Reading a nanobody interface, one variant at a time

The surface covered here belongs to a PqqD family protein from an unclassified Nitrospirota bacterium. It spans helices, neighbouring strands and the loops between them, mixing acidic side chains with hydrophobic ones. The binder is a nanobody of 124 residues.

Target sequence: MNTSDTSENSILEKVFIKDPDIVTRKIAGELFIVPIKGKLADMQQIYTLDPVAEYIWQELGSGKNLSNIRNSIIEKFEVTEETADSDLREFISELLNAGLIRE

Starting nanobody: QVQLQESGGGLVQPGGSLRLSCAASGRTIGPFRMGWFRQAPGKGREFVASINVRDGSTDYTDSVKGRFTISRDNAKNTMYLQMNNLKPEDTATYYCAREGRLRRYGRSGDYYHWGQGTQVTVSS

Modelled complex:
């Protein structure tokens, strides 16, 4: 029946893991993500997260699958399921492309 | 998933005008910046203009200031680029782009979401 493991529905059951070779620091209310290459911070690849992205980033560290994270977004920001789903999938793709998370 | 679709490209004579449109689908939480880029054959992709969707602030590359105007229609979730007094050097594939939620520190506007492009050709 449904044999595709990369379908839109199957990704919601996945749990993503943060790259262990990063550090985070909150400065003046903004969260910074700093990749570490060897023993040195990679100053060319420092990222900042807005409040929505920061919330999602914190939820990823809790071991929740994406379906549970989506539900948390709906409650926190009082948005529709469609909006939370779209925003979450977009941000996960950005994090994957940047190498900041993996399956 | 955000999807961007450009339209409005074509063939036009020097001095002519075209209006490009970028329709965005998908919804996101909070504000973002959208922009236009262009790429001529054999050259790198070049920033043209950007607009912050919430506050309307704009930015333009020097070569298009006074000739191009970026704007948006919030009701249609559509961004526009009005191009006047077109020159042969404006010939390129034009791409719309949307800023991502993940942003590099010290850089303005990391664009992770791109359309397919629309061709603009300025020739007599």
């Amino acid at each position: 029946m449904n044999t595709s493991d990369t379908s839109e529905n199957s990704i919601l059951e996945k749990v993503f893991i943060k790259d262990p070779d990063i550090v985070t620091r909150k400065i003046a209310g903004e969260l910074f993500i700093v990749p570490i290459k060897g023993k040195l911070a990679d100053m060319q690849q420092i990222y900042t997260l807005d409040p929505v992205a920061e919330y999602i980033w914190q939820e990823l560290g809790s071991g929740k699958n994406l379906s549970n994270i989506r539900n948390s977004i709906i409650e926190k920001f009082e948005v529709t399921e469609e909006t939370a789903d779209s925003d979450l999938r977009e941000f996960i793709s950005e994090l994957l492309n940047a190498g900041l998370i993996r399956e | 998933q955000v999807q961007l679709q450009e339209s409005g490209g074509g063939l036009v004579q020097p001095g002519g005008s075209l209006r490009l449109s970028c329709a965005a689908s998908g919804r996101t939480i909070g504000p973002f910046r959208m922009g236009w880029f262009r790429q001529a054959p054999g050259k790198g992709r070049e920033f043209v203009a950007s607009i912050n969707v919430r506050d309307g602030s704009t930015d333009y590359t020097d070569s298009v200031k006074g000739r191009f105007t970026i704007s948006r229609d919030n009701a249609k979730n559509t961004m526009y680029l009005q191009m006047n007094n077109l020159k042969p050097e404006d010939t390129a594939t034009y791409y719309c782009a949307r800023e991502g939620r993940l942003r590099r520190y010290g850089r303005s506007g990391d664009y992770y979401h791109w359309g397919q492009g629309t061709q603009v050709t300025v020739s007599s």

Every structure and every change in binding below comes from computation, not measurement. Residues are numbered sequentially along each chain, without an antibody numbering scheme. Substitutions are always in the binder, and each variant is compared with the baseline, the best design so far.

Problem: Binder Tyr105, in CDR3, lies against target Phe32, Ile46 and Thr48, with a backbone hydrogen bond to Ile46. Is any binding benefit predicted from Y105E?

Solution: No benefit, no harm, so the baseline stays. Glutamate only grazes Ile46, which suggests that the tyrosine's contacts contribute less than their appearance implies.

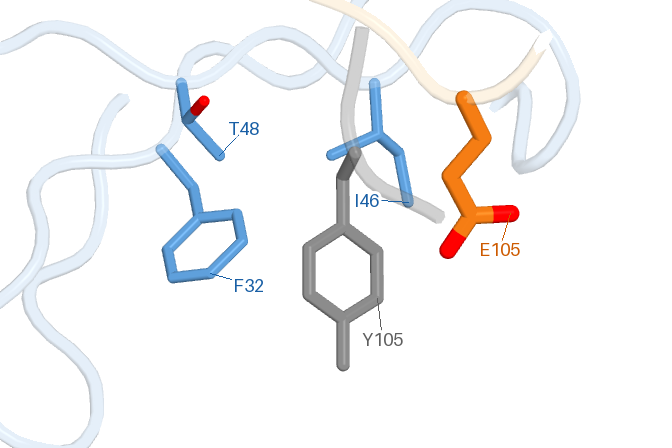
Y105E beside target Phe32, Ile46 and Thr48, with the old side chain gray, the new one orange and target residues blue. Only one of the repeated predictions is pictured each time, with dashes for its possible hydrogen bonds; the text counts only contacts that most of the models share.

Problem: Binder Asp55 in CDR2 and Asp110 in CDR3 make no lasting contact with the target. Briefly, what is predicted for D55S/D110N and binding?

Solution: No real effect, and the baseline stands. The replacements also stay clear of the target, probably too distant for the lost charges to matter.

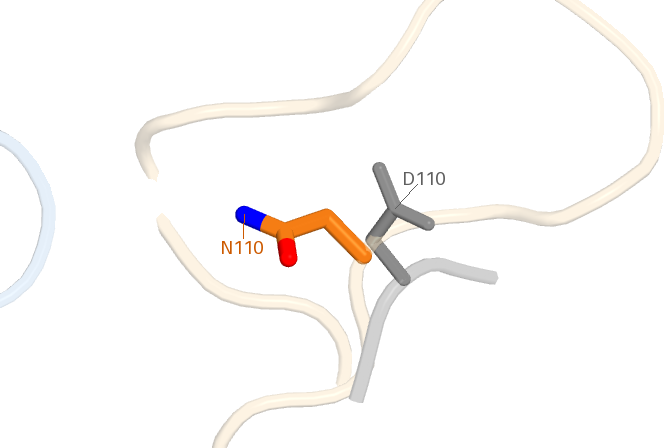
D110N, with no target residue near enough to draw.

Problem: In CDR3, Arg101 forms salt bridges with target Asp50 and Asp87, rests against Val52, Ala53 and Phe91, and bonds through its backbone to Glu94. Binder Arg103 pairs backbones with target Thr48, and His113 hydrogen-bonds to target Glu90 and Glu94. Would R101L/R103Y/H113L strengthen the modelled grip?

Solution: No, it weakens the grip and is dropped. The binder can no longer be placed reliably. Losing polar partners for the target's acids may be responsible, but no single substitution can be blamed.

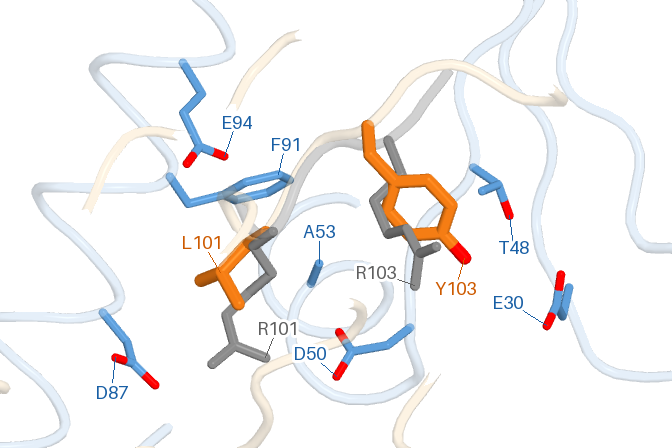
R101L and R103Y near target Thr48, Asp50, Asp87, Phe91 and Glu94.

Problem: Ile29, in CDR1, nestles among target Val52, Phe77, Val79 and Asp87. In CDR3, Gly100 skims target Glu90 and Glu94, while Leu102 meets target Tyr47, Glu94, Leu95 and Leu100. Is the predicted effect of I29F/G100R/L102F on affinity enhancing, neutral or detrimental?

Solution: Detrimental, so the baseline holds. The binding position becomes uncertain. All three side chains grow, making crowding a plausible cause.

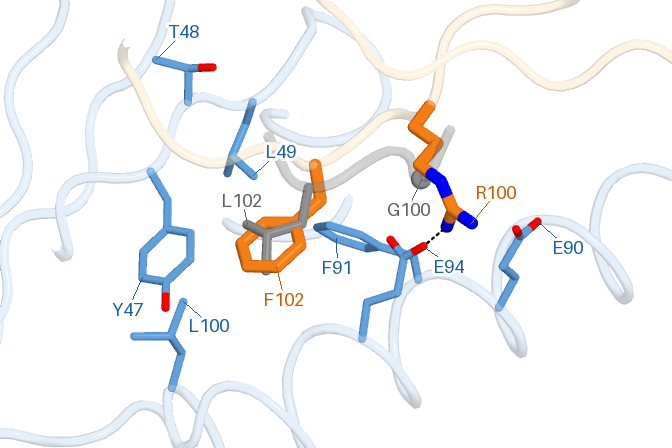
L102F and G100R near target Tyr47, Leu49, Glu90, Phe91 and Glu94.

Problem: Binder Arg101 bridges target Asp50 and Asp87 while touching Val52, Ala53 and Phe91. Rate R101D for predicted binding: helps, hurts or neutral?

Solution: It hurts badly and is discarded. No dependable arrangement of the complex emerges. Aspartate probably repels the nearby acids and is too short to cover the hydrophobic surface between them.

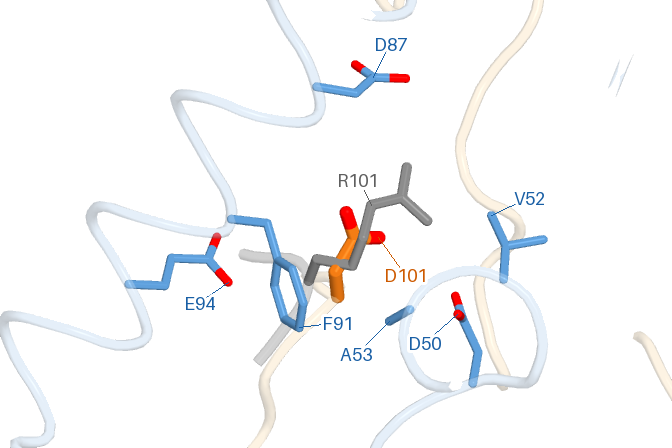
R101D among target Asp50, Val52, Ala53, Asp87, Phe91 and Glu94.

Problem: Binder Arg101 still supplies those salt bridges and hydrophobic contacts. Does R101W bring any predicted binding benefit?

Solution: Yes, and this variant becomes the baseline. Tryptophan gives up the salt bridges but spreads across target Val52, Ala53, Ile56, Asp87, Glu90, Phe91 and Glu94, keeping the backbone bond to Glu94. Filling this acid-rimmed hydrophobic pocket appears to be worth more than pairing its charges. Elsewhere, binder Thr28 gains a hydrogen bond to target Asp87 and Arg103 a salt bridge to target Glu30, while Arg27 loses its backbone bond to target Ser86.

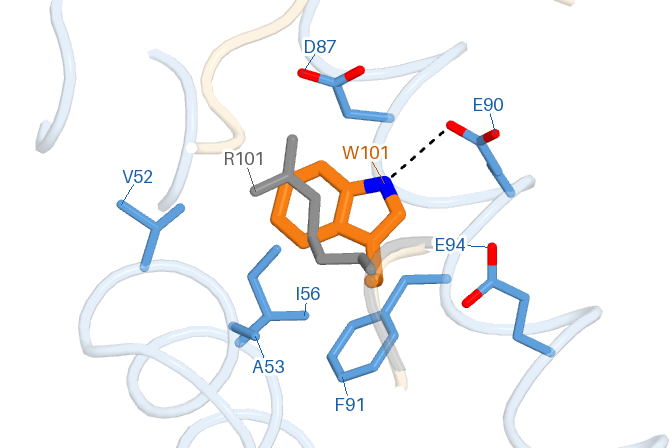
R101W with target Val52, Ala53, Ile56, Asp87, Glu90, Phe91 and Glu94.

Problem: Binder Trp101 now fills that pocket, reaching target Ile56. In brief, what should W101Y do to computed binding?

Solution: Essentially nothing, so tryptophan stays. Tyrosine retains target Val52, Ala53 and Phe91, misses Ile56 and hydrogen-bonds to Asp87, while binder Thr28 loses its own bond to that acid. Either aromatic ring seems to suit the pocket.

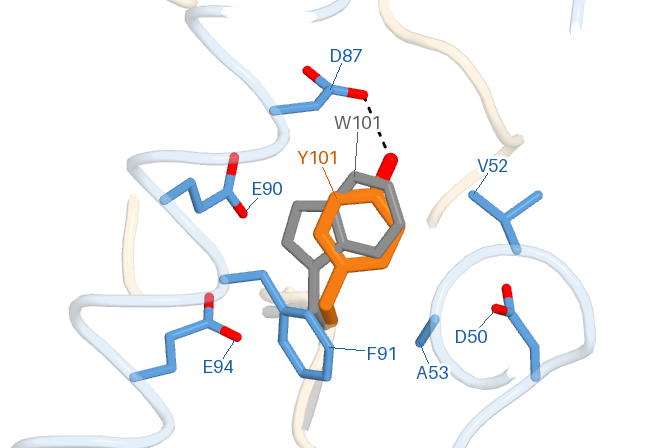
W101Y with target Val52, Ala53, Asp87, Phe91 and Glu94.

Problem: Binder Leu102 touches target Tyr47, Glu94, Leu95 and Leu100. Arg103 pairs backbones with target Thr48 and bridges to Glu30. Would L102F/R103T tighten the predicted hold?

Solution: No, binding stays roughly where it was, as does the baseline. Phenylalanine additionally reaches target Leu49, Phe91 and Ala98 but loses the backbone bond to Glu94. Threonine keeps the backbone pairing and trades the salt bridge for another hydrogen bond to Thr48. Gains and losses may cancel.

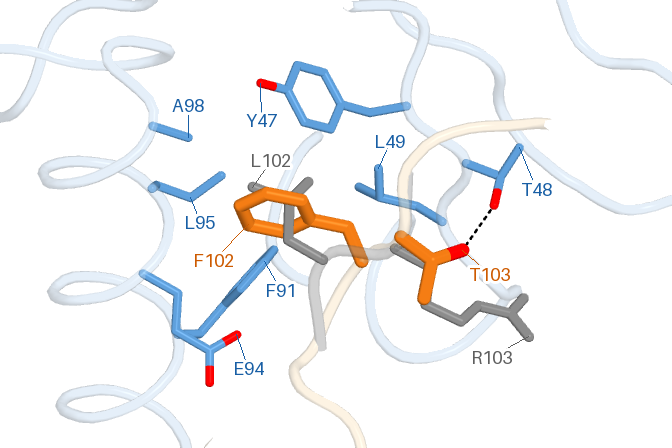
L102F and R103T beside target Tyr47, Thr48, Leu49, Phe91, Leu95 and Ala98.

Problem: Binder Leu102 sits in its hydrophobic patch, Arg103 meets target Thr48 and Glu30, and Tyr112, also in CDR3, leans on target Glu94. How would you classify the expected effect of L102K/R103L/Y112H on affinity?

Solution: Strongly detrimental, and the variant is set aside. Its placement on the target is unreliable. Burying lysine's charge among hydrophobic residues is a likely cost, though the other substitutions may contribute.

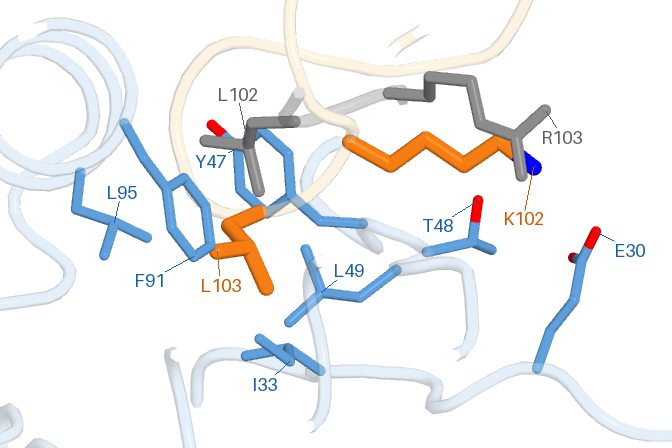
R103L and L102K, laid onto the earlier design's pose, near target Glu30, Tyr47, Thr48, Leu49, Phe91 and Leu95.

Problem: Binder Asn52, in CDR2, has no persistent partner on the target. Is N52S predicted to help, hurt or be neutral?

Solution: It helps, giving a new baseline. Serine also stays off the target, but binder Pro31 now rests against target Val52. A shift in the neighbouring CDR1 loop could account for this, though the contacts offer no direct explanation.

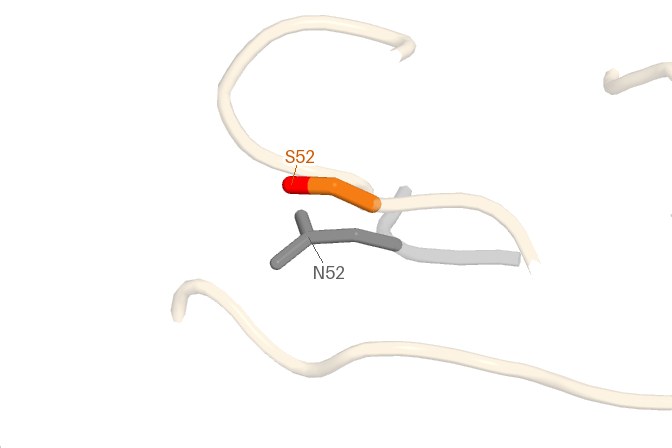
N52S, with no target residue within drawing distance.

Problem: Binder Thr28, in CDR1, hydrogen-bonds to target Asp87. Any predicted binding benefit from T28P?

Solution: None. It is a liability, and threonine stays. Proline only brushes Asp87. It has neither a hydroxyl nor a backbone NH to donate, so the lost bond is a likely cause, perhaps along with a stiffer loop.

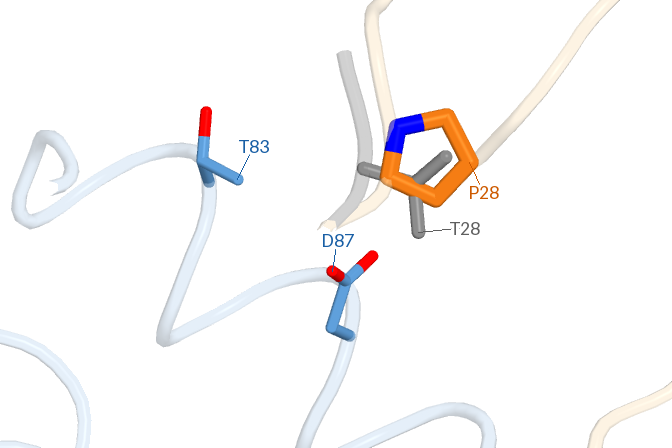
T28P next to target Thr83 and Asp87.

Problem: Binder Pro31 in CDR1 contacts target Asp50 and Val52, and Arg104 in CDR3 lies against target Tyr47. Briefly, P31N/R104H and predicted binding?

Solution: The pair improves it and joins the baseline. Asn31 touches its partners only lightly, and His104 keeps Tyr47. Target Glu90 gains a backbone hydrogen bond from the binder's framework Val2 and loses its bond to His113. These contacts do not clearly explain the gain, and neither substitution can be credited alone.

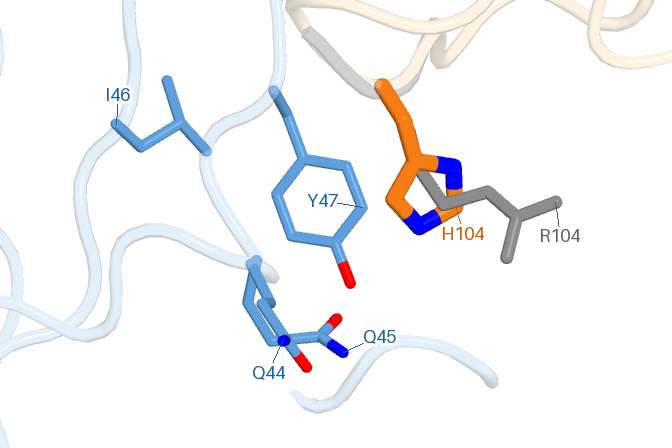
R104H beside target Gln44, Gln45, Ile46 and Tyr47.

Problem: Binder Tyr112 rests against target Glu94. Would Y112D strengthen the computed grip?

Solution: No, it is about unchanged, and tyrosine is retained. Aspartate puts a negative charge near Glu94, which would ordinarily be unfavorable. Perhaps water screens the repulsion here.

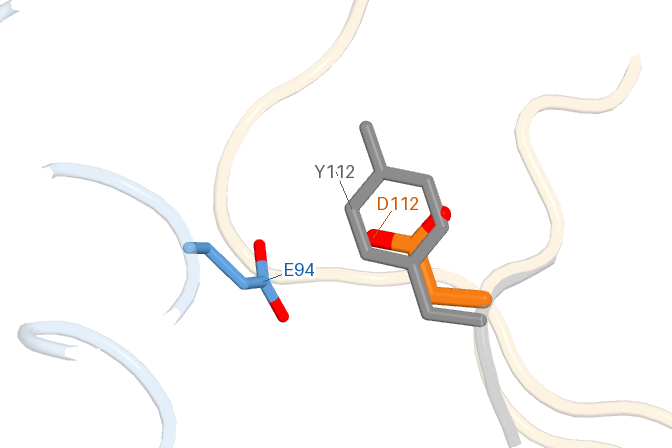
Y112D next to target Glu94.

Problem: Binder His104 touches target Tyr47, while Ser108 and Gly109, further along CDR3, form no regular contacts. Is H104L/S108E/G109D predicted to be enhancing, neutral or detrimental for affinity?

Solution: Enhancing, and all three enter the baseline. Leucine contacts target Gln45 as well as Tyr47, and the new acids stay off the target. Binder Arg103 gains a salt bridge to target Asp50, and Tyr112 a hydrogen bond to target Asn97. The loop may sit better as a whole, but the credit cannot be divided.

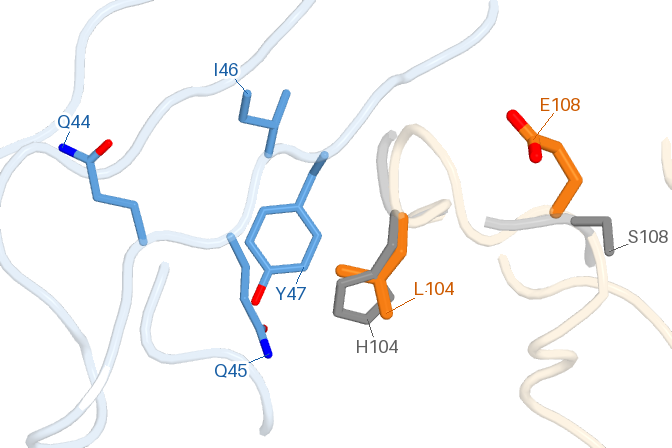
H104L and S108E, shown with target Gln44, Gln45, Ile46 and Tyr47.

Problem: Binder Thr28 bonds to target Asp87. Leu102 now contacts target Leu49 and Phe91 besides its earlier partners, and Arg103 holds target Thr48 and Asp50. Rate T28N/L102F/R103N for modelled binding: helps, hurts or neutral?

Solution: It hurts severely and is not kept. Asn28 preserves the Asp87 bond. Phe102 adds target Ala98 but loses the backbone bond to Glu94, and Asn103 keeps Thr48 but loses Asp50. The bonds from binder Val2 and Tyr112 also vanish. Since Phe102 was tolerated alongside Thr103, the cost probably depends on the combination or on this baseline's altered fit.

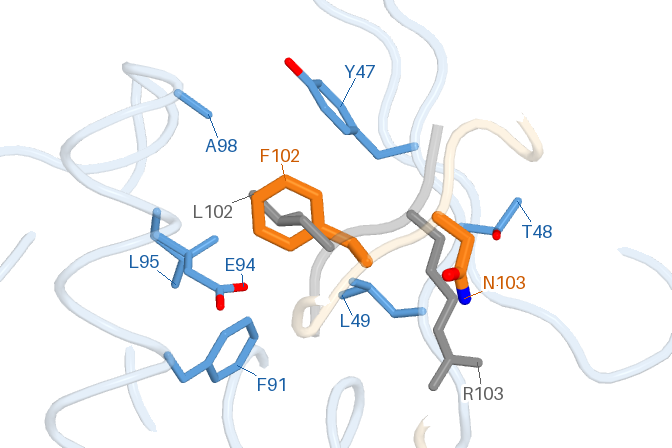
L102F and R103N with target Tyr47, Thr48, Leu49, Phe91, Glu94 and Ala98.

Problem: Binder Thr28 bonds to target Asp87, Arg98 in CDR3 forms a salt bridge with target Glu90, and Tyr112 meets target Glu94 and Asn97. Should we expect any binding benefit from T28D/R98Q/Y112S?

Solution: None. It is a serious predicted liability, so the baseline remains. Asp28 and Gln98 disengage, and Ser112 hardly reaches Glu94. Binder Arg27 takes over the Glu90 salt bridge, but Val2 loses its bond and Ile29 leaves target Val52 and Phe77. Repulsion between Asp28 and target Asp87 may help displace CDR1, though it is not tested alone.

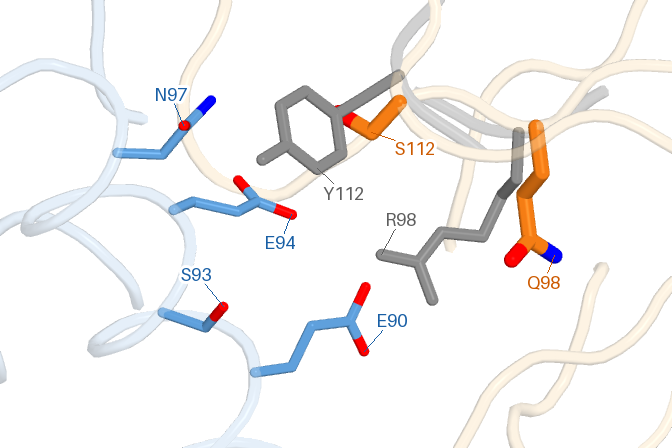
Y112S and R98Q near target Glu90, Ser93, Glu94 and Asn97.

Problem: In CDR1, Thr28 bonds to target Asp87, Ile29 sits among target Val52, Phe77, Val79 and Asp87, and Gly30 just skims Asp87. In short, what does T28V/I29F/G30S do to predicted binding?

Solution: It impairs it greatly and is dropped. Phe29 adds target Ile73 and Thr83, and Ser30 bonds to Asp50 and touches Val52. However, Val28 loses the Asp87 bond, and target Glu90 loses its bonds to binder Val2 and Trp101 while regaining one to His113. The extra contacts may come at the price of a strained fit.

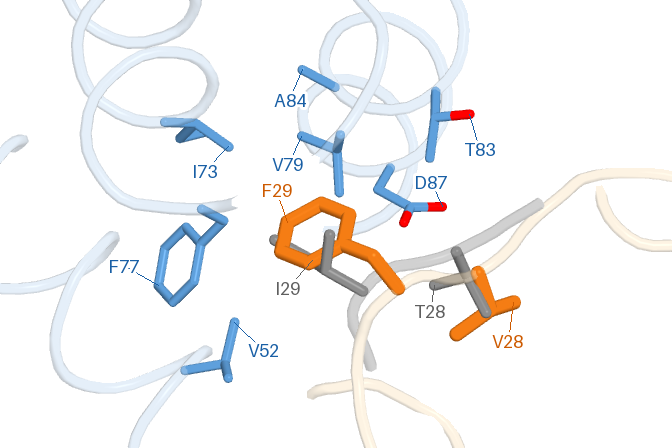
I29F and T28V among target Val52, Ile73, Phe77, Val79, Thr83 and Asp87.

The best design overall carries P31N/N52S/R101W/R104L/S108E/G109D. It is predicted to bind far better than the starting nanobody, with a confidently modelled interface.

Final sequence: QVQLQESGGGLVQPGGSLRLSCAASGRTIGNFRMGWFRQAPGKGREFVASISVRDGSTDYTDSVKGRFTISRDNAKNTMYLQMNNLKPEDTATYYCAREGWLRLYGREDDYYHWGQGTQVTVSS

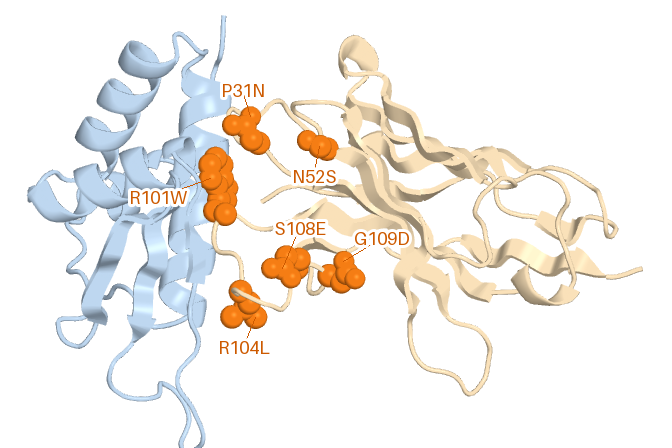
The whole final complex, with the target pale blue, the binder pale orange and the side chains that differ from the start as orange spheres.

For this target, the predictions favor an aromatic residue, tryptophan or tyrosine, at binder position 101, over target Val52, Ala53 and Phe91. Beside it, they favor leucine at 102 against target Tyr47, Leu95 and Leu100, and backbone pairing from 103 to target Thr48. In CDR1, the preferred design keeps Ile29 against target Val52, Phe77 and Val79, with threonine at 28 donating a hydrogen bond to Asp87. Binder Arg98 and Arg103 complement target Glu90 and Asp50, although neither is tested alone. Serine at binder position 52 helps without touching the target, Leu104 arrives as part of a favorable group, and positions 105 and 112 each tolerate an acid.

The predictions argue most directly against aspartate at 101 and proline at 28. Lysine at 102, aspartate at 28 and phenylalanine at 29 appear only in unfavorable combinations, so they deserve caution. Throughout, a longer list of contacts is no guarantee of better predicted binding.